# A minibinder for a putative MarR family regulator

A tryptophan, set directly beside a second one, was the most distinctive residue of the binding site on this putative MarR family transcriptional regulator from *Pseudomonas resinovorans*. The surrounding surface was mostly helical and mixed hydrophobic side chains with many basic ones. All structures and binding effects described here were computed, not measured.

Target sequence: MRVDAMEIISAPKPGASKKSKTSSKTESKILKDVNWEQRLGFLMHDVSRLRRTVFDEFMKPLGVTRSQWWVLACVSRHDGMTQSDVANMLEIGKAALGSLIDRLEESELVVRGSDAVDRRVKRIYLSDKGKQLIRTMTAESNEMSERILEGLSQTERQQFVDLLSRVKQNLLHIKREMPALANDASDID

Starting binder sequence: MDKDELAQFLLEKAEEGDMTPVEKEALEFIIKIEEENGPSGELSEEQEIKLDGYLLAIEMIHYNS

Computed backbone of the complex, before any changes:
């Protein structure tokens, strides 16, 4: 009925650190890092979750819904695409897309045009106001990125990307070795 | 992110076999721009808007999943 404080404090993960320097000063610093493997996992989750939340807040003043963002991003890449093809690309129902396009047209962000060959076919174009909104959305994303990385030097930012990329490569390697994914059902995550 | 940075990111994803359809489309678009404009060519306004659209779509995928 006794719990060894050293065992509890020294993280349950055996692979955390093999070094055992036990001076009182060094021990205090080491104990702060004793659960680094668990902290890293929690930190990666929190960074991803918070970045998503911050992104939503940066975009909120622009006044478009998430669904409208998808339509705008699609039309900016494929100006003049038919309304039916936009619905297929976004994998939403034609009625739902029609309502989104109506609202975007009311906001003057897109314009409907008739097809030159078949007047029953409607094509969706990005308006000048829509083009400006796309540029504003990109600028807000860049501003968010700079604020998130504030205080990191250019070298630290490069190292951060490199380290994350290495971890991603390890995760992809592990995924390829899993039996459920080794049957090549898809390379999609 | 500028065109060259996006291209580098997408090429790495291609080597990893980890590309979404939109990401494949973006890489193809960048390759086409470089063939049309040459190494020192400036992007037209139309090309800039399309690039911004790809960046936003890719960001939305990462924020939604």
């Amino acid at each position: 009925m006794r719990v060894d404080a050293m065992e509890i404090i020294s993280a349950p993960k055996p692979g955390a650190s093999k070094k055992s320097k036990t001076s009182s000063k060094t021990e205090s610093k080491i104990l702060k890092d004793v659960n680094w493997e668990q902290r890293l996992g929690f930190l990666m989750h929190d960074v991803s979750r918070l970045r998503r939340t911050v992104f939503d807040e940066f975009m909120k003043p622009l006044g478009v819904t998430r669904s409208q963002w998808w339509v705008l991003a699609c039309v900016s890449r494929h100006d003049g695409m038919t309304q039916s093809d936009v619905a297929n690309m976004l994998e939403i129902g034609k009625a739902a897309l029609g309502s989104l396009i109506d609202r975007l047209e009311e906001s003057e962000l897109v314009v409907r045009g008739s097809d030159a060959v078949d007047r029953r076919v409607k094509r969706i174009y990005l308006s000048d106001k829509g083009k400006q909104l796309i540029r504003t959305m990109t600028a807000e994303s860049n501003e968010m990125s700079e604020r998130i990385l504030e205080g990191l030097s250019q070298t630290e930012r490069q190292q951060f990307v490199d380290l994350l990329s290495r971890v991603k490569q390890n995760l992809l390697h592990i995924k390829r070795e899993m039996p459920a994914l080794a049957n090549d059902a898809s390379d999609i995550d | 992110m500028d065109k060259d940075e996006l291209a580098q990111f997408l090429l790495e994803k291609a080597e990893e076999g980890d590309m979404t359809p939109v990401e494949k489309e973006a890489l193809e678009f960048i390759i086409k721009i470089e063939e049309e404009n040459g190494p020192s060519g400036e992007l037209s306004e139309e090309q800039e808007i399309k690039l911004d659209g790809y960046l936003l779509a890719i960001e939305m995928i990462h924020y939604n999943s």

The 65-residue binder made most of its contacts through helix 3, which ran from the target's Lys131 and Arg135 past Trp69 and Trp70 to Phe55. Binder helix 1 lay near the target's Lys168, and helix 2 near its Arg77 and His78. Each step mutated the incumbent, the best design up to that point, and was compared with it.

## The first half of helix 3

Step 1 changed aspartate 52 to methionine, and the result, in short, was likely better binding. Binder Asp52 had rested against the target's Ile134 and Thr138 without forming a salt bridge. Met52 kept those contacts and reached Arg135, and a flexible, nonpolar chain probably suited this surface better than a carboxylate. Elsewhere, binder Glu45 gained a salt bridge to the target's Lys131, while Ile49 lost touch with Arg135. The variant became the incumbent.

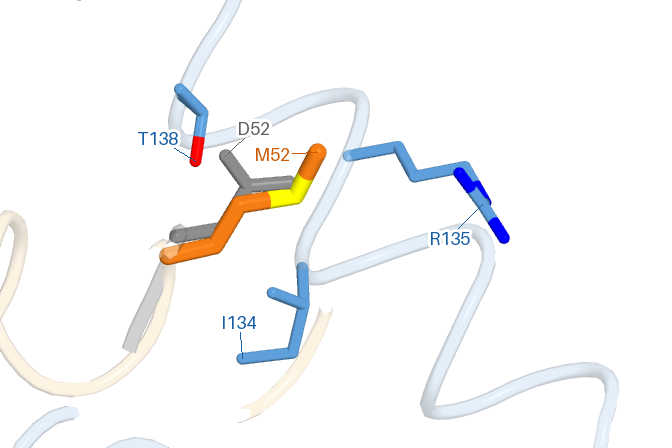
Aspartate 52 to methionine beside target Ile134, Arg135 and Thr138, with the old side chain in gray, the new one in orange and target residues in blue. Throughout, dashed lines are the polar contacts of just the one model drawn; only those that persist from model to model count as bonds in the text.

Step 2 examined isoleucine 49 to tryptophan, which diminished predicted binding. Binder Ile49 had packed against the target's Ser76 and Lys131. Trp49 touched Lys131, Ile134 and Arg135 and made a backbone hydrogen bond with Ser76, but the Glu45 salt bridge to Lys131 disappeared. The large ring may have disturbed its neighbors, although the contacts did not clearly explain the decline. Ile49 was kept.

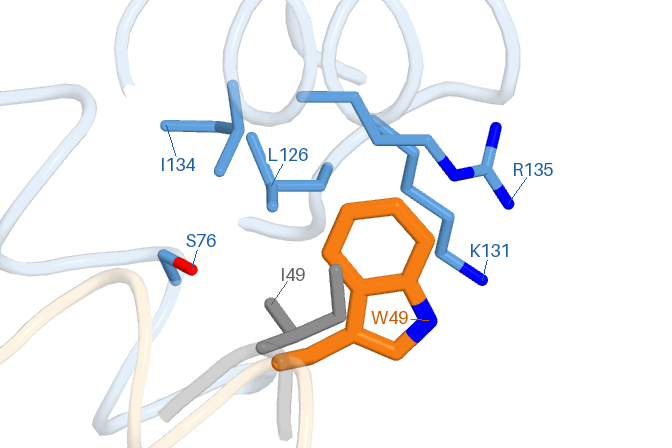
Isoleucine 49 to tryptophan, with target Ser76, Leu126, Lys131, Ile134 and Arg135.

In step 3, methionine 52 to glutamine left computed affinity below that of the incumbent. Gln52 still touched the target's Arg135 and Thr138, but both it and binder Leu56 lost contact with Ile134. Because glutamine is about as long as methionine, the comparison suggested that nonpolar character mattered here as well as reach. Met52 stayed.

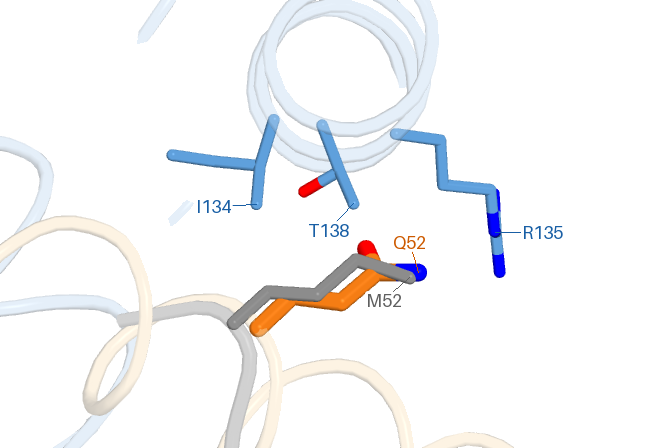
Methionine 52 to glutamine, with target Ile134, Arg135 and Thr138.

## The ends and middle of the interface

Step 4 combined glutamate 16 to serine, glutamate 48 to leucine and tyrosine 63 to lysine. On this prediction, the set would make binding much weaker. Ser16 only grazed the target's Leu172, giving up a salt bridge to Lys168 and a hydrogen bond to Gln169. Leu48 forfeited a salt bridge to Arg135. Lys63 lost the tyrosine's hydrogen bonds to target Asp56 and Arg66 and brought a positive charge close to Arg51. Each mutation made the binder less complementary to a basic surface, but their shares could not be separated, and none was retained.

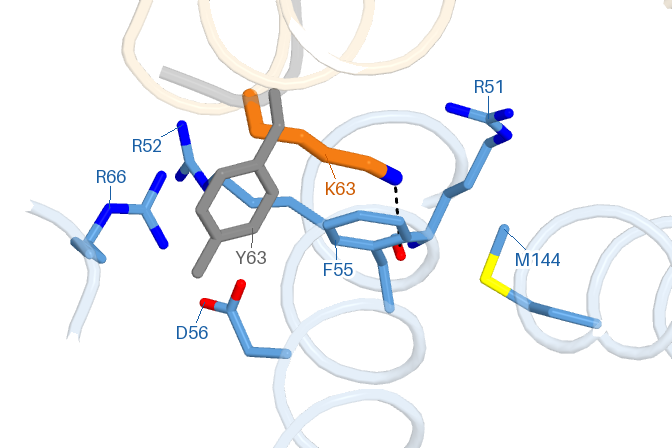
Tyrosine 63 to lysine, with target Arg51, Arg52, Phe55, Asp56, Arg66 and Met144.

Step 5 evaluated methionine 52 to arginine with leucine 56 to tyrosine, and the resulting design was expected to bind far more loosely than the incumbent. It could not be placed reliably on the target, so its contacts were unknown. Binder Leu56 had fitted among the target's Trp69, Ile134 and Met137, where a tyrosine might have been too large. The new arginine might also have been repelled by target Arg135. Both mutations were dropped.

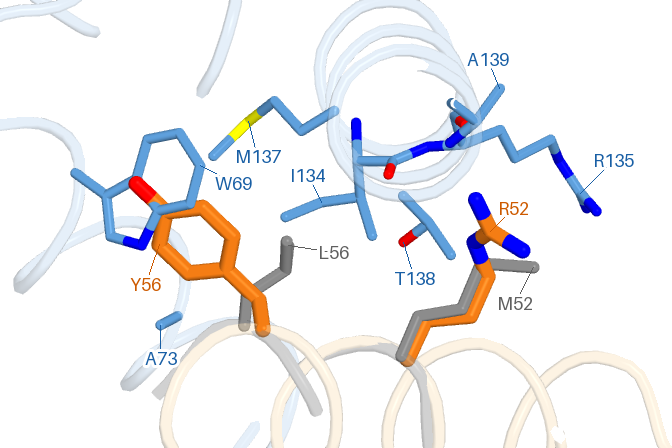
Leucine 56 to tyrosine and methionine 52 to arginine, superimposed on the earlier pose near target Trp69, Ile134, Arg135, Met137 and Thr138.

Step 6 paired glutamate 45 to tyrosine with asparagine 64 to glutamine, and the likely outcome was much worse binding. Again, no trustworthy complex emerged. In the incumbent, Glu45 formed salt bridges with the target's Lys131 and Arg135, and Asn64 hydrogen-bonded to Arg66. Removing the charge was the more drastic change chemically, but neither mutation was tested alone. The incumbent stood.

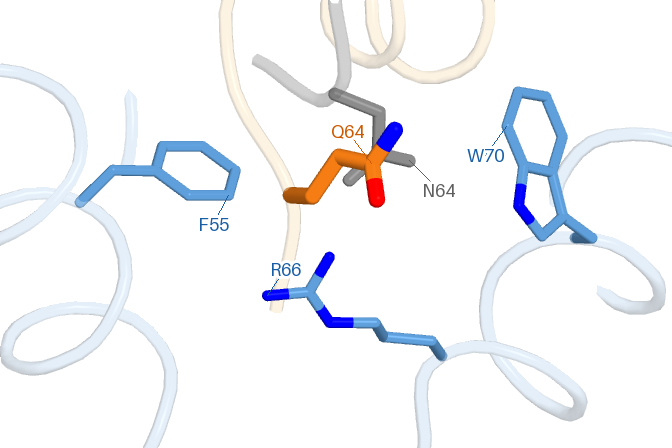
Asparagine 64 to glutamine, superimposed on the earlier pose beside target Phe55, Arg66 and Trp70.

## The surface around target Phe55

Step 7 examined glutamate 59 to methionine together with tyrosine 63 to isoleucine, and modelled binding was enhanced. Binder Glu59 had lain against the target's Phe55, and Met59 covered both Phe55 and Ser141. Ile63 touched only Phe55, surrendering the tyrosine's contacts with Arg52, Asp56 and Arg66. Nonpolar packing around the phenyl ring may have outweighed the lost hydrogen bonds, though the gain could be assigned only to the pair. Both mutations were carried forward.

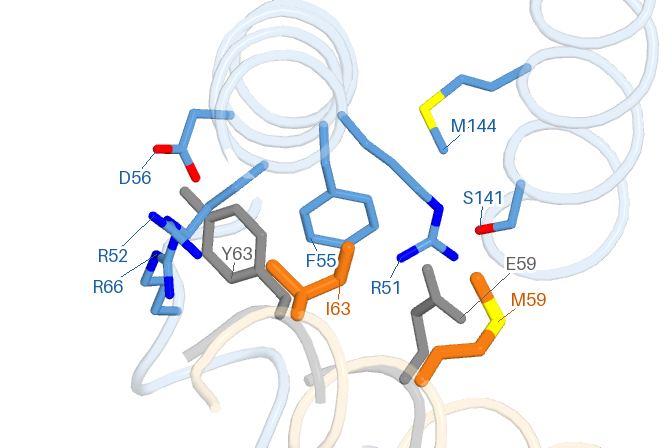
Tyrosine 63 to isoleucine and glutamate 59 to methionine, with target residues including Arg52, Phe55, Asp56, Arg66 and Ser141.

After isoleucine 63 to alanine in step 8, predicted affinity fell relative to the incumbent. Binder Ala63 still touched the target's Phe55, so a lost partner did not account for the result. A methyl group presumably buried less of the ring than the branched side chain had. Ile63 was retained.

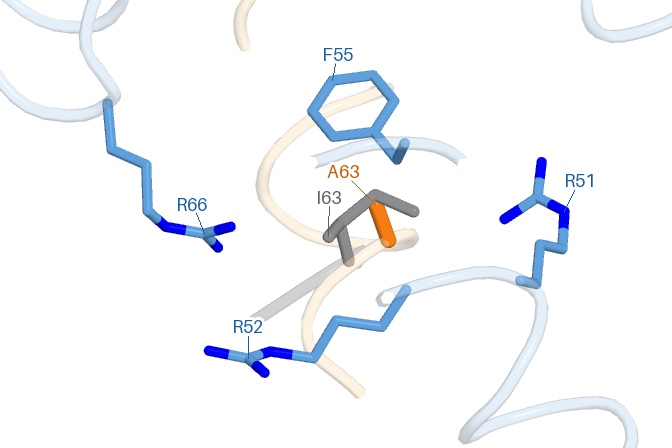
Isoleucine 63 to alanine, with target Arg51, Arg52, Phe55 and Arg66.

## The flanks near target Lys168 and Arg77

Step 9 introduced glutamate 16 to glycine and glutamate 25 to glutamine, which by this prediction would weaken binding. Gly16 lost the links to the target's Lys168, Gln169 and Leu172 and merely brushed Arg176. Gln25 did not preserve the hydrogen bond to His78. Glycine also tends to destabilize helices, so the cost could have come from contacts, folding or both. The two glutamates were kept.

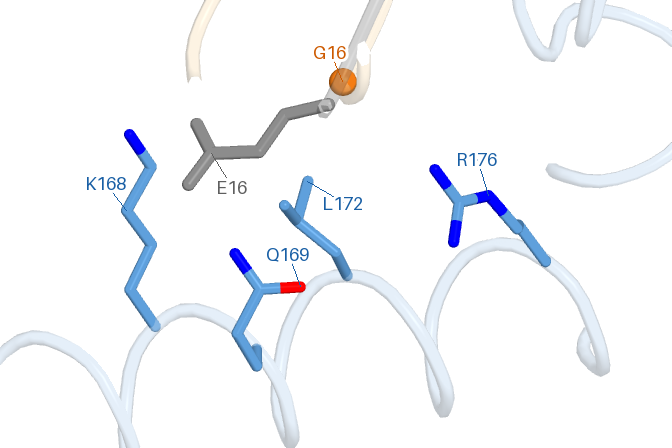
Glutamate 16 to glycine, with target Lys168, Gln169, Leu172 and Arg176.

Step 10 evaluated methionine 52 to glutamine with tyrosine 54 to valine, giving a far looser predicted binder than the incumbent. Gln52 hydrogen-bonded to the target's Thr138, but it and binder Leu56 again parted from Ile134. Val54 still touched Arg77, presumably over less area than the aromatic ring. The drop exceeded that for glutamine alone in step 3, hinting at an added cost from valine, although the incumbent had since changed. Neither mutation was adopted.

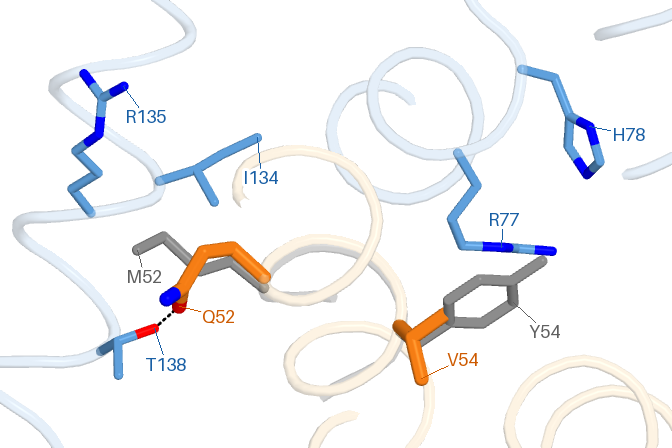
Methionine 52 to glutamine and tyrosine 54 to valine, with target Arg77, His78, Ile134, Arg135 and Thr138.

Step 11 made lysine 50 to glutamate and tyrosine 54 to tryptophan, and the short answer was likely much worse binding. Both new residues packed against the target's Arg77, as the old ones had, and Glu50 formed no salt bridge with it. Along helix 3, however, Glu45 lost target Lys131, Ile49 lost Ser76, and Leu56 lost its backbone hydrogen bond with Trp69. This pattern suggested that the helix had shifted, perhaps to accommodate the larger ring. The pair was discarded.

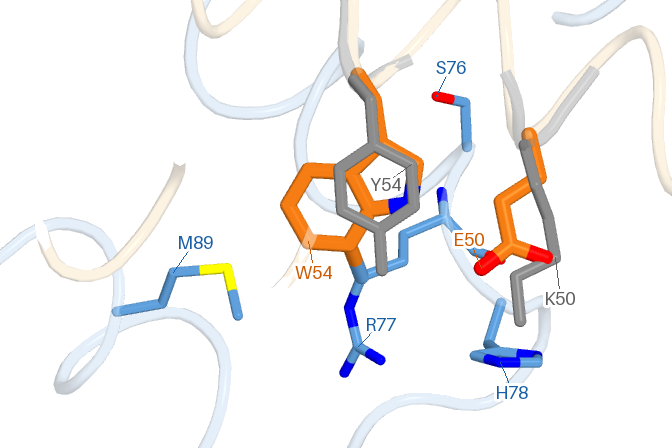
Lysine 50 to glutamate and tyrosine 54 to tryptophan, with target Ser76, Arg77, His78 and Met89.

## The target's tryptophan pair and its surroundings

Step 12 examined methionine 60 to alanine, isoleucine 61 to alanine and isoleucine 63 to lysine. Predicted binding was greatly diminished, and the binder's position became uncertain. Met60 had contacted the target's Phe55, Arg66, Trp69 and Trp70, while Ile61 had lain against Trp70 and Ile63 against Phe55. Together, the mutations probably stripped away too much of the cover on these aromatic rings. None was kept.

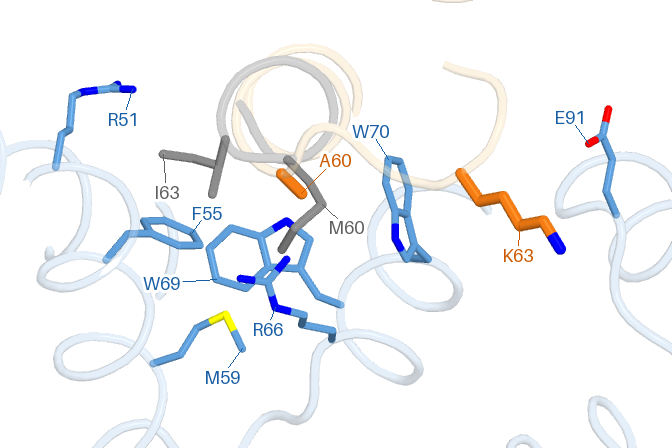
Isoleucine 63 to lysine and methionine 60 to alanine, superimposed on the earlier pose near target Arg51, Phe55, Arg66, Trp69 and Trp70.

With leucine 11 to glutamate, glutamate 35 to lysine and asparagine 64 to tyrosine in step 13, computed affinity improved over the incumbent. Binder positions 11 and 35 had no persistent target contact before or after. Tyr64 exchanged the asparagine's hydrogen bond to target Arg66 for one to Asp56, and packed against Arg52, Phe55, Asp56 and Arg66. Binder Ile63 also reached Arg51, while Met60 lost Arg66. The tyrosine was a plausible source of the gain, but it was not isolated, and all three mutations went forward.

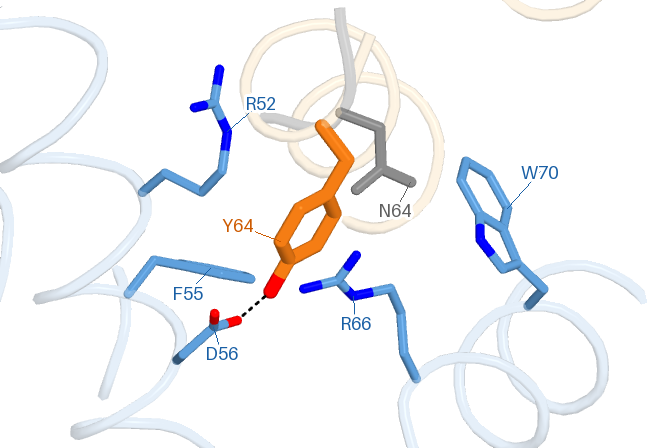
Asparagine 64 to tyrosine, with target Arg52, Phe55, Asp56, Arg66 and Trp70.

Step 14 changed methionine 60 to tryptophan, which on this prediction would strengthen binding. Binder Trp60 preserved the packing against the target's Trp69 and Trp70 and added a hydrogen bond to the backbone of Arg66. An indole offers both a broad aromatic face and an NH donor, which likely suited this spot. Binder Tyr64 traded Phe55 for Trp69, and Leu56 regained the backbone hydrogen bond with Trp69 that had lapsed in step 13. This design became the incumbent.

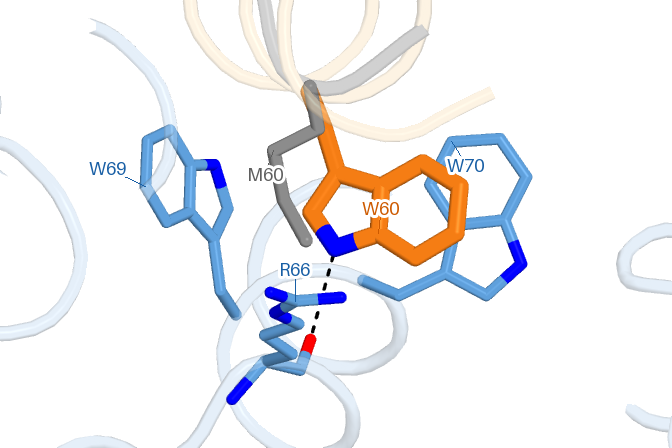
Methionine 60 to tryptophan, with target Arg66, Trp69 and Trp70.

## The edge beside target Arg77

Step 15 evaluated lysine 50 to threonine, and the variant was expected to bind about as tightly as the incumbent. Binder Thr50 packed against the target's Arg77 just as the lysine had, suggesting that this contact needed neither length nor positive charge. Lys50 remained.

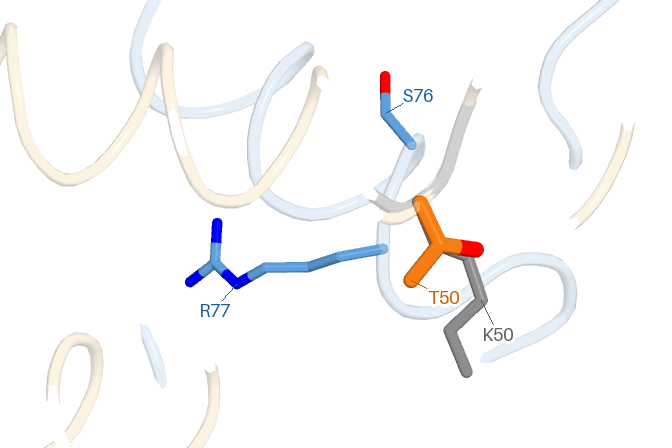
Lysine 50 to threonine, with target Ser76 and Arg77.

## What the predictions favored

The design from step 14 was the best overall. Its modelled interface was confident, and it was predicted to bind far better than the starting design.

Final binder sequence: MDKDELAQFLEEKAEEGDMTPVEKEALEFIIKIEKENGPSGELSEEQEIKLMGYLLAIMWIHIYS

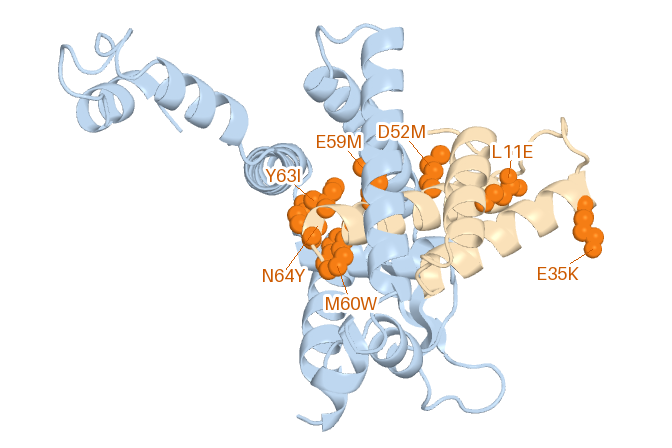
The final complex, with the target in pale blue, the binder in pale orange and the side chains that differ from the start as orange spheres.

The predictions favored a largely hydrophobic face on binder helix 3. Single mutations supported methionine at 52 against the target's Ile134, isoleucine over alanine at 63 against Phe55, and tryptophan at 60 against Trp69 and Trp70. Combined mutations were consistent with keeping Leu56 and Ile61 and adding Met59 and Tyr64. Around this core, the favored designs retained Glu16, Glu25 and Glu45 opposite the target's Lys168, His78 and the Lys131 and Arg135 pair, respectively. Binder position 50 tolerated lysine or threonine.

The predictions argued against a polar residue at binder position 52, tryptophan at 49 and a small side chain at 63. With less certainty, since these mutations came in groups, they also disfavored replacing Tyr54, removing the interface glutamates at 16, 25, 45 or 48, and placing positive charge at 52 or 63 beside the target's arginines.